# Reading a minibinder's interface with adenosylcobinamide kinase

The surface this minibinder covers on bacterial adenosylcobinamide kinase is built from helices and loops, with nonpolar side chains lying alongside charged ones, many of them acidic. The 63-residue binder meets it mainly through the second of its three helices. All structures and binding effects here are model predictions, and experiments might show something different.

Target sequence: MAKVYLILGGARSGKSSYGEELAASISGKVAYLATAKITDREMEKRIAAHRRRRPKEWTTFELGKNSLEKKDIKKMFHDMEKQGHSTVLIDCITNMLFRLIDGYELDKLETISNKLEIEIEKKVLGFFKFFIKLIKSTGLNVIIISNEIGLGVVPAFPLGRIFRDLMGMINKDMAAGADEVYFFIAGLKQRLK

Starting binder: HIPPDATEAEVLAAAREFVRRKLAAGRGGISERDLFYQAFEFVVKNGHDEDPKDLHRIIRELS

A model of the two together, with the target as the first chain:
């Protein structure tokens, strides 16, 4: 039976390596959903190096231009199924959040109105509620890599606070929808669900 | 890479070095907006914060 896996952790925690090991352990064809934006030659080299590390038979699916739309992700999952994939590895959903909030230019605000903040939350959480329904409706095993960044002092500036709040809410909703949840700290795996 | 116990000054210094390296590697091919978000991502994924005004200032100074 197809399962949804959520793997949380900080940078260099071991979460990506485990996600790849898990994907490789599941029989059938693996799709890799690349969420990072290719912005320069250094990023191209890092992406190419990561691709060479992955099994050559894995198919890479890349997100479109800068925007992240429900219809595009829905079509992508349909294409994965049509091409006979049994598992998709998504590394990472943090980059999906960046794509959803980029248009608001939160880095240029010193303050944010309650109305605008609620609007952003509705857009972002609405997208991820759609995404959870989408991944659970497919016959695919879905392995999701995400960042845990909610610890520490909440910054006063809008981008920092809103990004932190949204990631926490996304990870909560994703964990509720997942069949298995893992947390990585210092290279150590802890099963949470 | 930024240690979890880094001071605000150390976080800023790490962000500056990150930007310097990206500009050197990119030969000026990365947009300021993409560079800003990469620097912000670097800071937050390492468990820290940095005011967007400070990151934009770093980018302007090094560009």

Each mutant is made from, and compared with, the best design so far, called the incumbent.

## D49F

Binder Asp49 sits in the loop after the second helix, against target Pro155. What happens to binding with D49F?

It is predicted to improve, and this mutant becomes the incumbent. Phe49 keeps the proline contact and also reaches target Phe157, Gly160 and Arg164, probably because a ring suits this largely nonpolar patch better than a carboxylate. Elsewhere, binder His1 gains a hydrogen bond to target Arg12 and binder Val44 meets target Ile149, while binder Phe40 loses target Gly160.

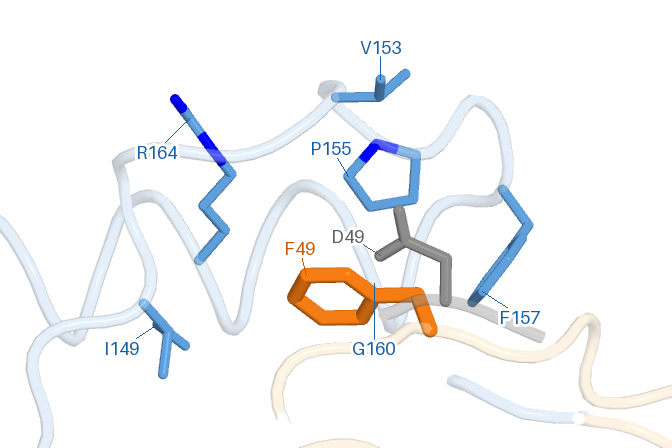
D49F, with the old side chain gray, the new one orange, and target residues including Pro155, Phe157, Gly160 and Arg164 blue. Here and below, any dashes link polar atoms that lie close in one sampled model; the text goes by what most predictions agree on, which may be fewer bonds.

## K53R

Binder Lys53, in the third helix, forms a salt bridge with target Glu110. Suppose K53R is introduced: what happens to binding?

Predicted binding decreases, so lysine stays. The mutant cannot be placed reliably on the target, leaving its contacts unknown. Since the charge is conserved, arginine's larger, flatter tip may be the difficulty.

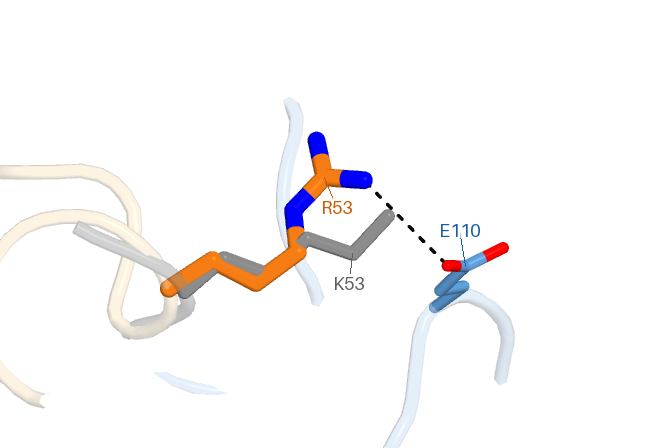
K53R beside target Glu110.

## D34G

Binder Asp34, in the second helix, makes a salt bridge to target Lys37 and touches target Thr39. Does D34G impair binding?

Yes, modelled binding is impaired, and the incumbent stands. No dependable bound structure emerges, but glycine cannot supply the salt bridge, and its flexibility may also loosen the helix.

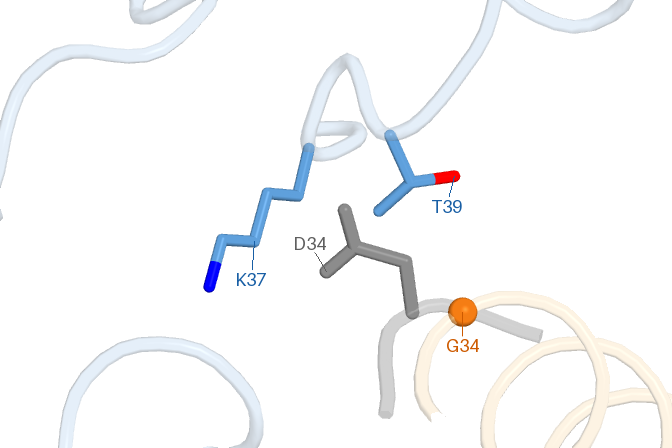
D34G with target Lys37 and Thr39.

## A25N

Binder Ala25, in the first helix, only grazes target Glu42. What happens to binding with A25N?

Very little: the prediction is roughly unchanged, and alanine is retained. Asn25 rests more fully against that glutamate, but the extra contact with a charged side chain apparently adds little.

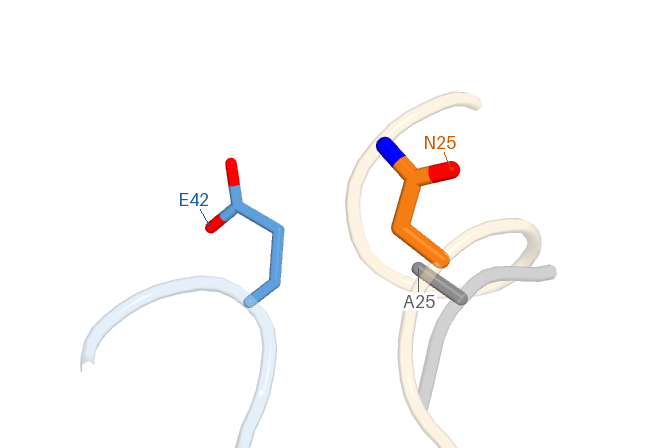
A25N next to target Glu42.

## F49L

The binder's loop residue Phe49 lies against target Pro155, Phe157, Gly160 and Arg164. If F49L is introduced, how does binding respond?

Computed binding decreases sharply, and phenylalanine stays. The mutant's position on the target is uncertain. Leucine is nonpolar but smaller and branched, which suggests that this patch needs a particular shape as well as hydrophobicity.

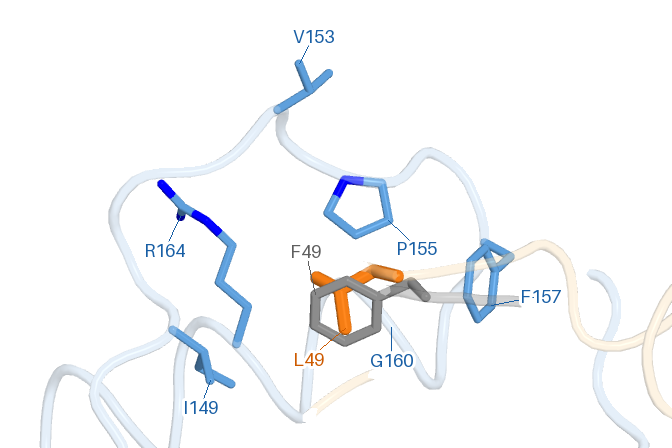
F49L among target Pro155, Phe157, Gly160 and Arg164.

## H1T+F36Y

His1, at the binder's N-terminus, hydrogen-bonds to target Arg12, while Phe36, in its second helix, contacts target Asp107 and Leu159. Does H1T+F36Y impair binding?

Yes, binding is predicted to suffer, and neither substitution is kept. There is no trustworthy complex to inspect. Threonine might lose the hydrogen bond, or the tyrosine hydroxyl might crowd its neighbors, but the two effects cannot be separated.

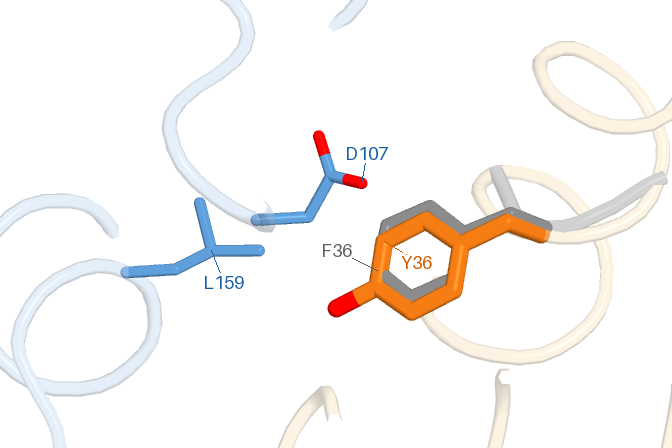
F36Y with target Asp107 and Leu159.

## D51T

Binder Asp51, in the loop before the third helix, leans on target Phe157. What does D51T do to binding?

Binding gets weaker in the prediction, so aspartate remains. The new contacts are unresolved. Aspartate often stabilizes the start of a helix, and threonine may do that less well in this particular loop.

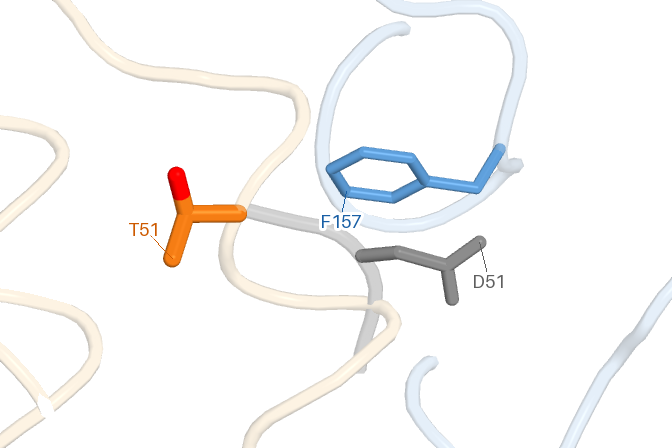
D51T near target Phe157, with the mutant laid onto the earlier design's pose.

## F40I

Binder Phe40 extends from the second helix to target Phe98, Leu159 and Phe163. Suppose F40I is made: what happens to binding?

Expected binding falls steeply, and the incumbent holds. No convincing docked arrangement is found. Isoleucine probably cannot span these nonpolar side chains as the ring does, and its branch near the backbone may fit awkwardly.

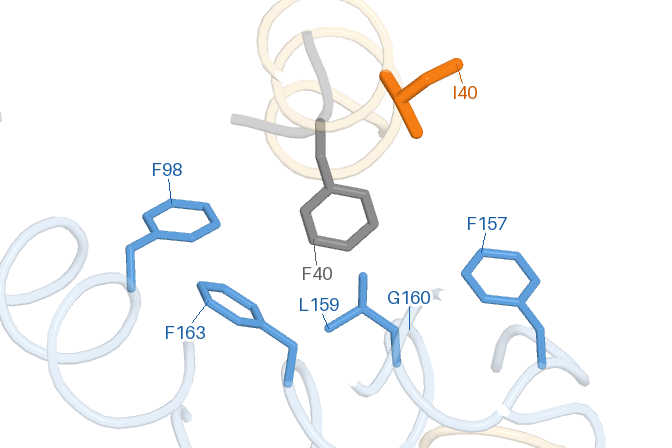
F40I laid onto the earlier design's pose, near target Phe98, Leu159 and Phe163.

## F49M

In the binder's loop, Phe49 covers target Pro155, Phe157, Gly160 and Arg164. Does F49M impair binding?

Yes, predicted binding is impaired, though less severely than with leucine, and Phe49 stays. The bound geometry is again in doubt. Methionine's long, flexible chain may imitate part of the ring's reach without providing its flat face.

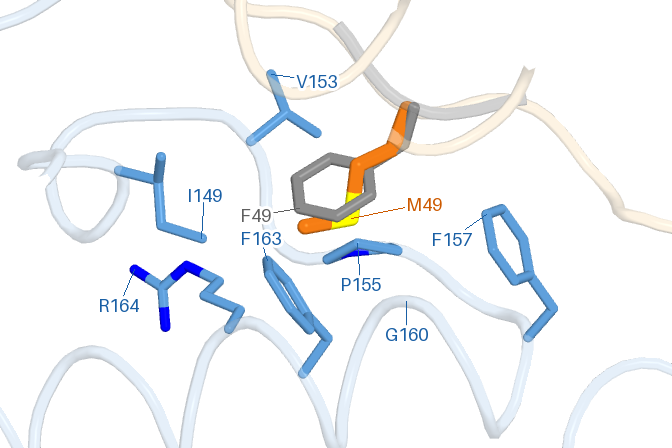
F49M with target residues including Pro155, Phe157, Phe163 and Arg164.

## F40G

Binder Phe40, midway along the second helix, nestles against target Phe98, Leu159 and Phe163. What happens to binding with F40G?

Modelled binding gets much weaker, and the mutant is set aside. It has no reliable placement. Removing the side chain presumably leaves the nonpolar cluster uncovered and the helix less stable. Together with F40I, this points to a need for the large ring.

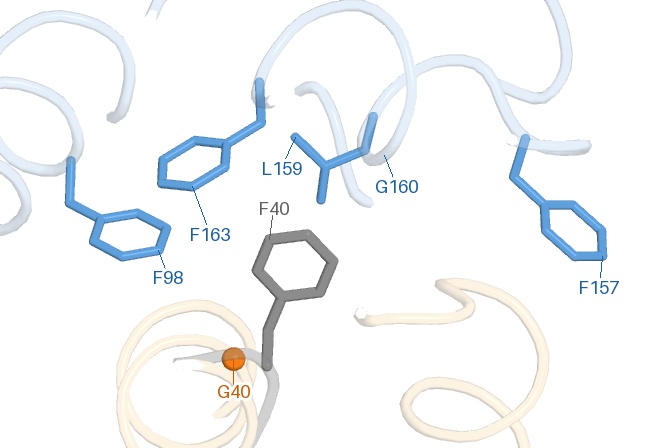
F40G facing target Phe98, Leu159 and Phe163.

## K45M

Binder Lys45, late in the second helix, touches target Thr94 and hydrogen-bonds to target Asn95. If K45M is introduced, what follows for binding?

Computed binding stays about level, and the incumbent keeps its lysine. Met45 preserves the threonine contact but gives up the hydrogen bond. This suggests that neither the bond nor the charge contributes much overall in this design.

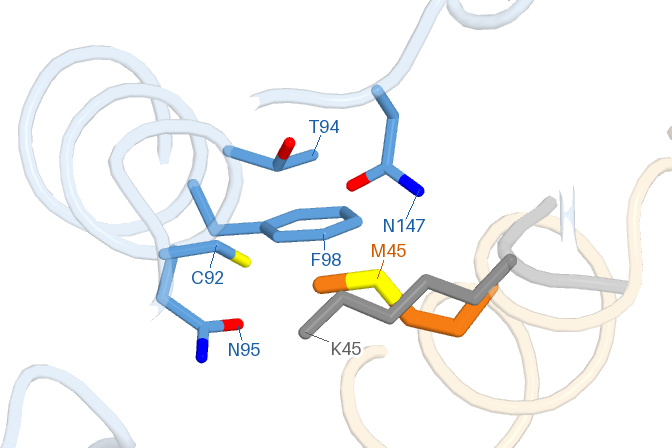
K45M near target Thr94, Asn95, Phe98 and Asn147.

## F49R

The ring of binder Phe49 projects from its loop onto target Pro155, Phe157, Gly160 and Arg164. Does F49R impair binding?

Yes, the predicted loss is large, and phenylalanine is retained. No new contacts can be assigned with confidence. Arginine would bring a charge onto a mostly nonpolar patch, where target Arg164 might also repel it.

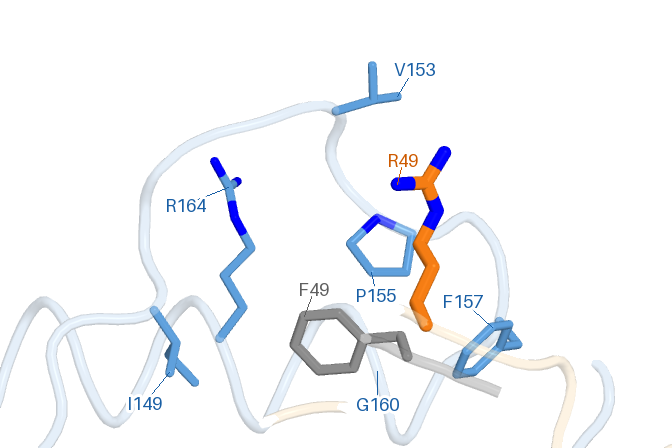
F49R amid target Pro155, Phe157, Gly160 and Arg164.

## V44N

Binder Val44, in the second helix, sits against target Ile149 and Phe163. What happens to binding with V44N?

It is expected to weaken, so valine stays. The model does not settle on a bound structure. A likely cost is that asparagine's amide would have to shed water beside side chains that offer it no hydrogen-bond partner.

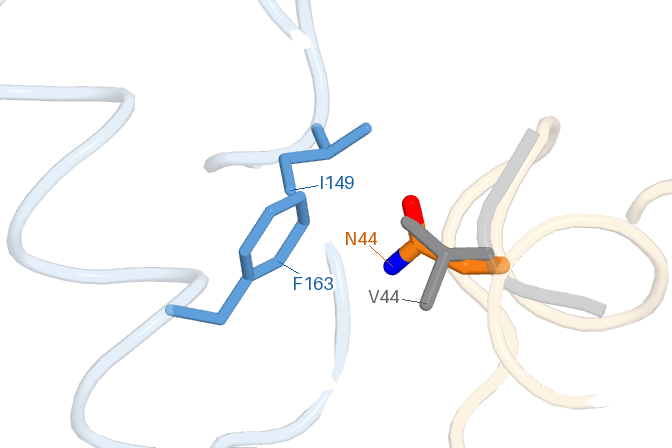
V44N beside target Ile149 and Phe163.

## N46L+F49Y

Asn46, in the binder's second helix, brushes target Ala11, and its loop residue Phe49 contacts target Pro155, Phe157, Gly160 and Arg164. Suppose N46L+F49Y is introduced: what happens to binding?

Predicted binding decreases greatly, and both substitutions are dropped. The complex is too uncertain to interpret. A poorly accommodated tyrosine hydroxyl would fit the sensitivity of position 49, but the leucine could also be responsible.

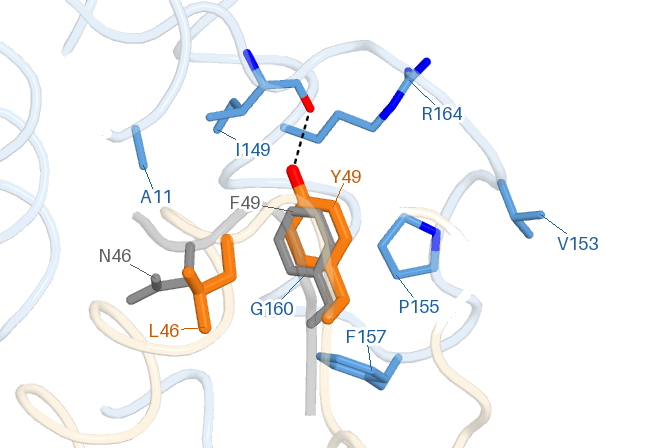
N46L+F49Y with target residues including Ala11, Pro155, Phe157 and Arg164.

## R21W

Binder Arg21, in the first helix, has no consistent contact with the target. Does R21W impair binding?

Yes, computed binding is impaired, and arginine remains. Trp21 reaches target Met43 and Arg46, and binder Tyr37 gains a hydrogen bond to target Asp107, while binder His1 loses its bond to target Arg12. These mixed changes do not clearly explain the decline, but they show that added contact is no guarantee of a better prediction.

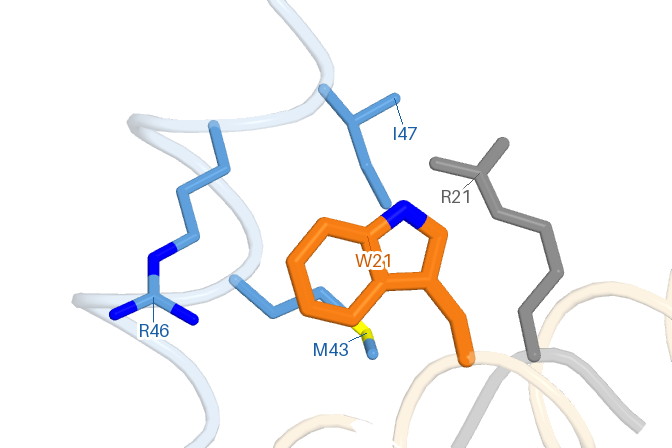
R21W near target Met43, Arg46 and Ile47.

## E41L+P52I

Glu41, in the binder's second helix, rests on target Phe98. Pro52, at the start of its third, touches target Asp107, Phe157 and Leu159. What does E41L+P52I do to binding?

Modelled binding gets weaker, and the incumbent is unchanged. How this mutant would dock is unclear. Losing proline's rigid ring may disturb the start of the helix, or leucine may suit position 41 poorly; the pair does not distinguish these possibilities.

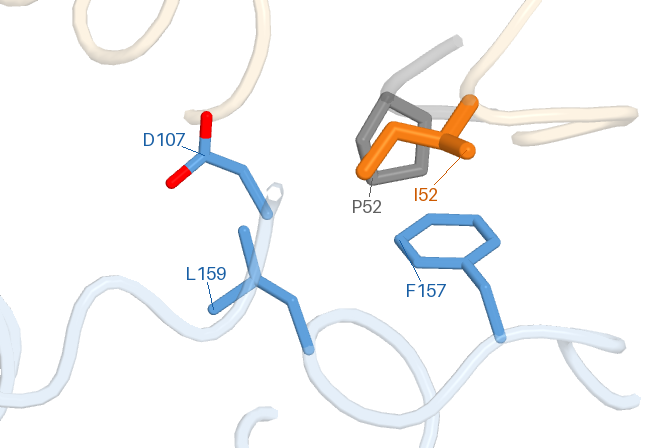
P52I with target Asp107, Phe157 and Leu159.

## G26T+E50A

Binder Gly26, in the first helix, makes no lasting target contact, and binder Glu50, in a loop, just skims target Phe157. If G26T+E50A is introduced, what happens to binding?

Predicted binding increases, and both substitutions join D49F in the incumbent. Thr26 now meets target Asp40, while Ala50 still only skims target Phe157. Binder His1 loses its hydrogen bond to target Arg12, and binder Tyr37 and Phe49 part from target Phe98 and Phe157, respectively.

Threonine's new contact may help, as may removing a negative charge from a binder that faces many acidic residues. Neither substitution can be credited alone.

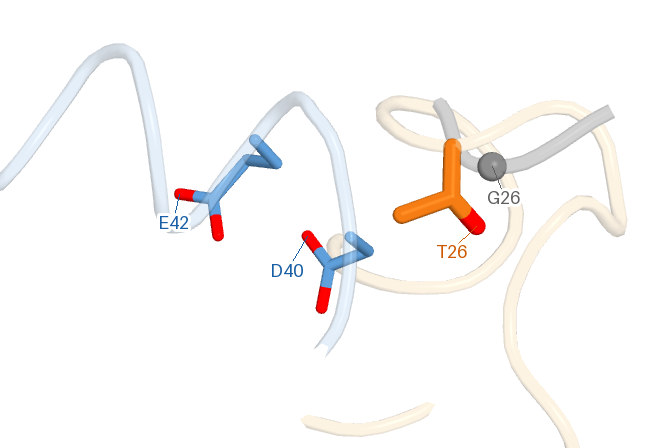
G26T beside target Asp40 and Glu42.

## E41R

Binder Glu41, in the second helix, lies against target Phe98. Does E41R impair binding?

No, it greatly improves predicted binding, and the mutant becomes the incumbent. Arg41 keeps the phenylalanine contact and adds a hydrogen bond to target Asn95. Its long chain can probably lie along the ring while presenting a hydrogen-bond donor, and its positive charge may suit the acidic surface.

Elsewhere, binder His1 regains its bond to target Arg12, and binder Tyr37 meets target Lys37 and Phe98. Binder Lys22 and Lys45 lose close packing with target Glu42 and Thr94, respectively, and binder Gln38 loses a hydrogen bond to target Asp40.

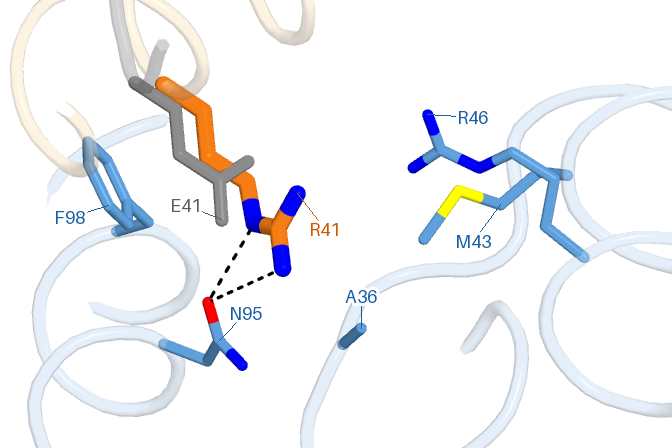
E41R among target Ala36, Met43, Arg46, Asn95 and Phe98.

## G26T+E41R+D49F+E50A

The best design overall carries these four substitutions. Its predicted binding is far better than that of the starting binder, and its interface is modelled with confidence.

Final binder: HIPPDATEAEVLAAAREFVRRKLAATRGGISERDLFYQAFRFVVKNGHFADPKDLHRIIRELS

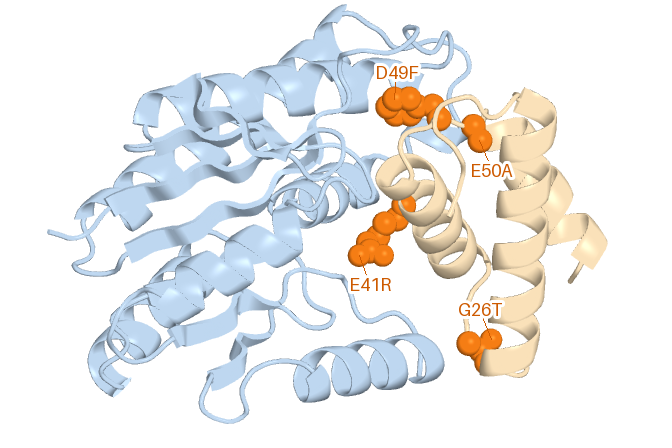
The whole final complex, with the target pale blue, the binder pale orange and the side chains that differ from the start as orange spheres.

## What this target wants from a binder

The predictions favor a nonpolar core built on two binder phenylalanines: Phe40 against target Phe98, Leu159 and Phe163, and Phe49 against target Pro155, Gly160, Phe163 and Arg164. Every alternative tried at either position fares worse, including other hydrophobic residues. Beside them, binder position 44 prefers nonpolar valine to asparagine. Position 41 strongly favors arginine over glutamate, with the arginine reaching both Phe98 and Asn95 of the target.

Around this core, the predictions favor complementary charges, with binder Asp34 facing target Lys37 and binder Lys53 facing target Glu110. Binder Arg33 also pairs with target Asp102 and Asp107, although no mutant tests its importance. In the binder, Thr26 and Ala50 are favored as a pair, while positions 25 and 45 tolerate the one substitution tried at each.

The modelled results argue against shrinking either core ring, placing a charge at binder position 49, or putting glycine at contact positions in the second helix. They also counsel against assuming that a modest swap such as K53R or D51T is harmless, or that extra bulk, as in R21W, will help simply because it touches more of the target.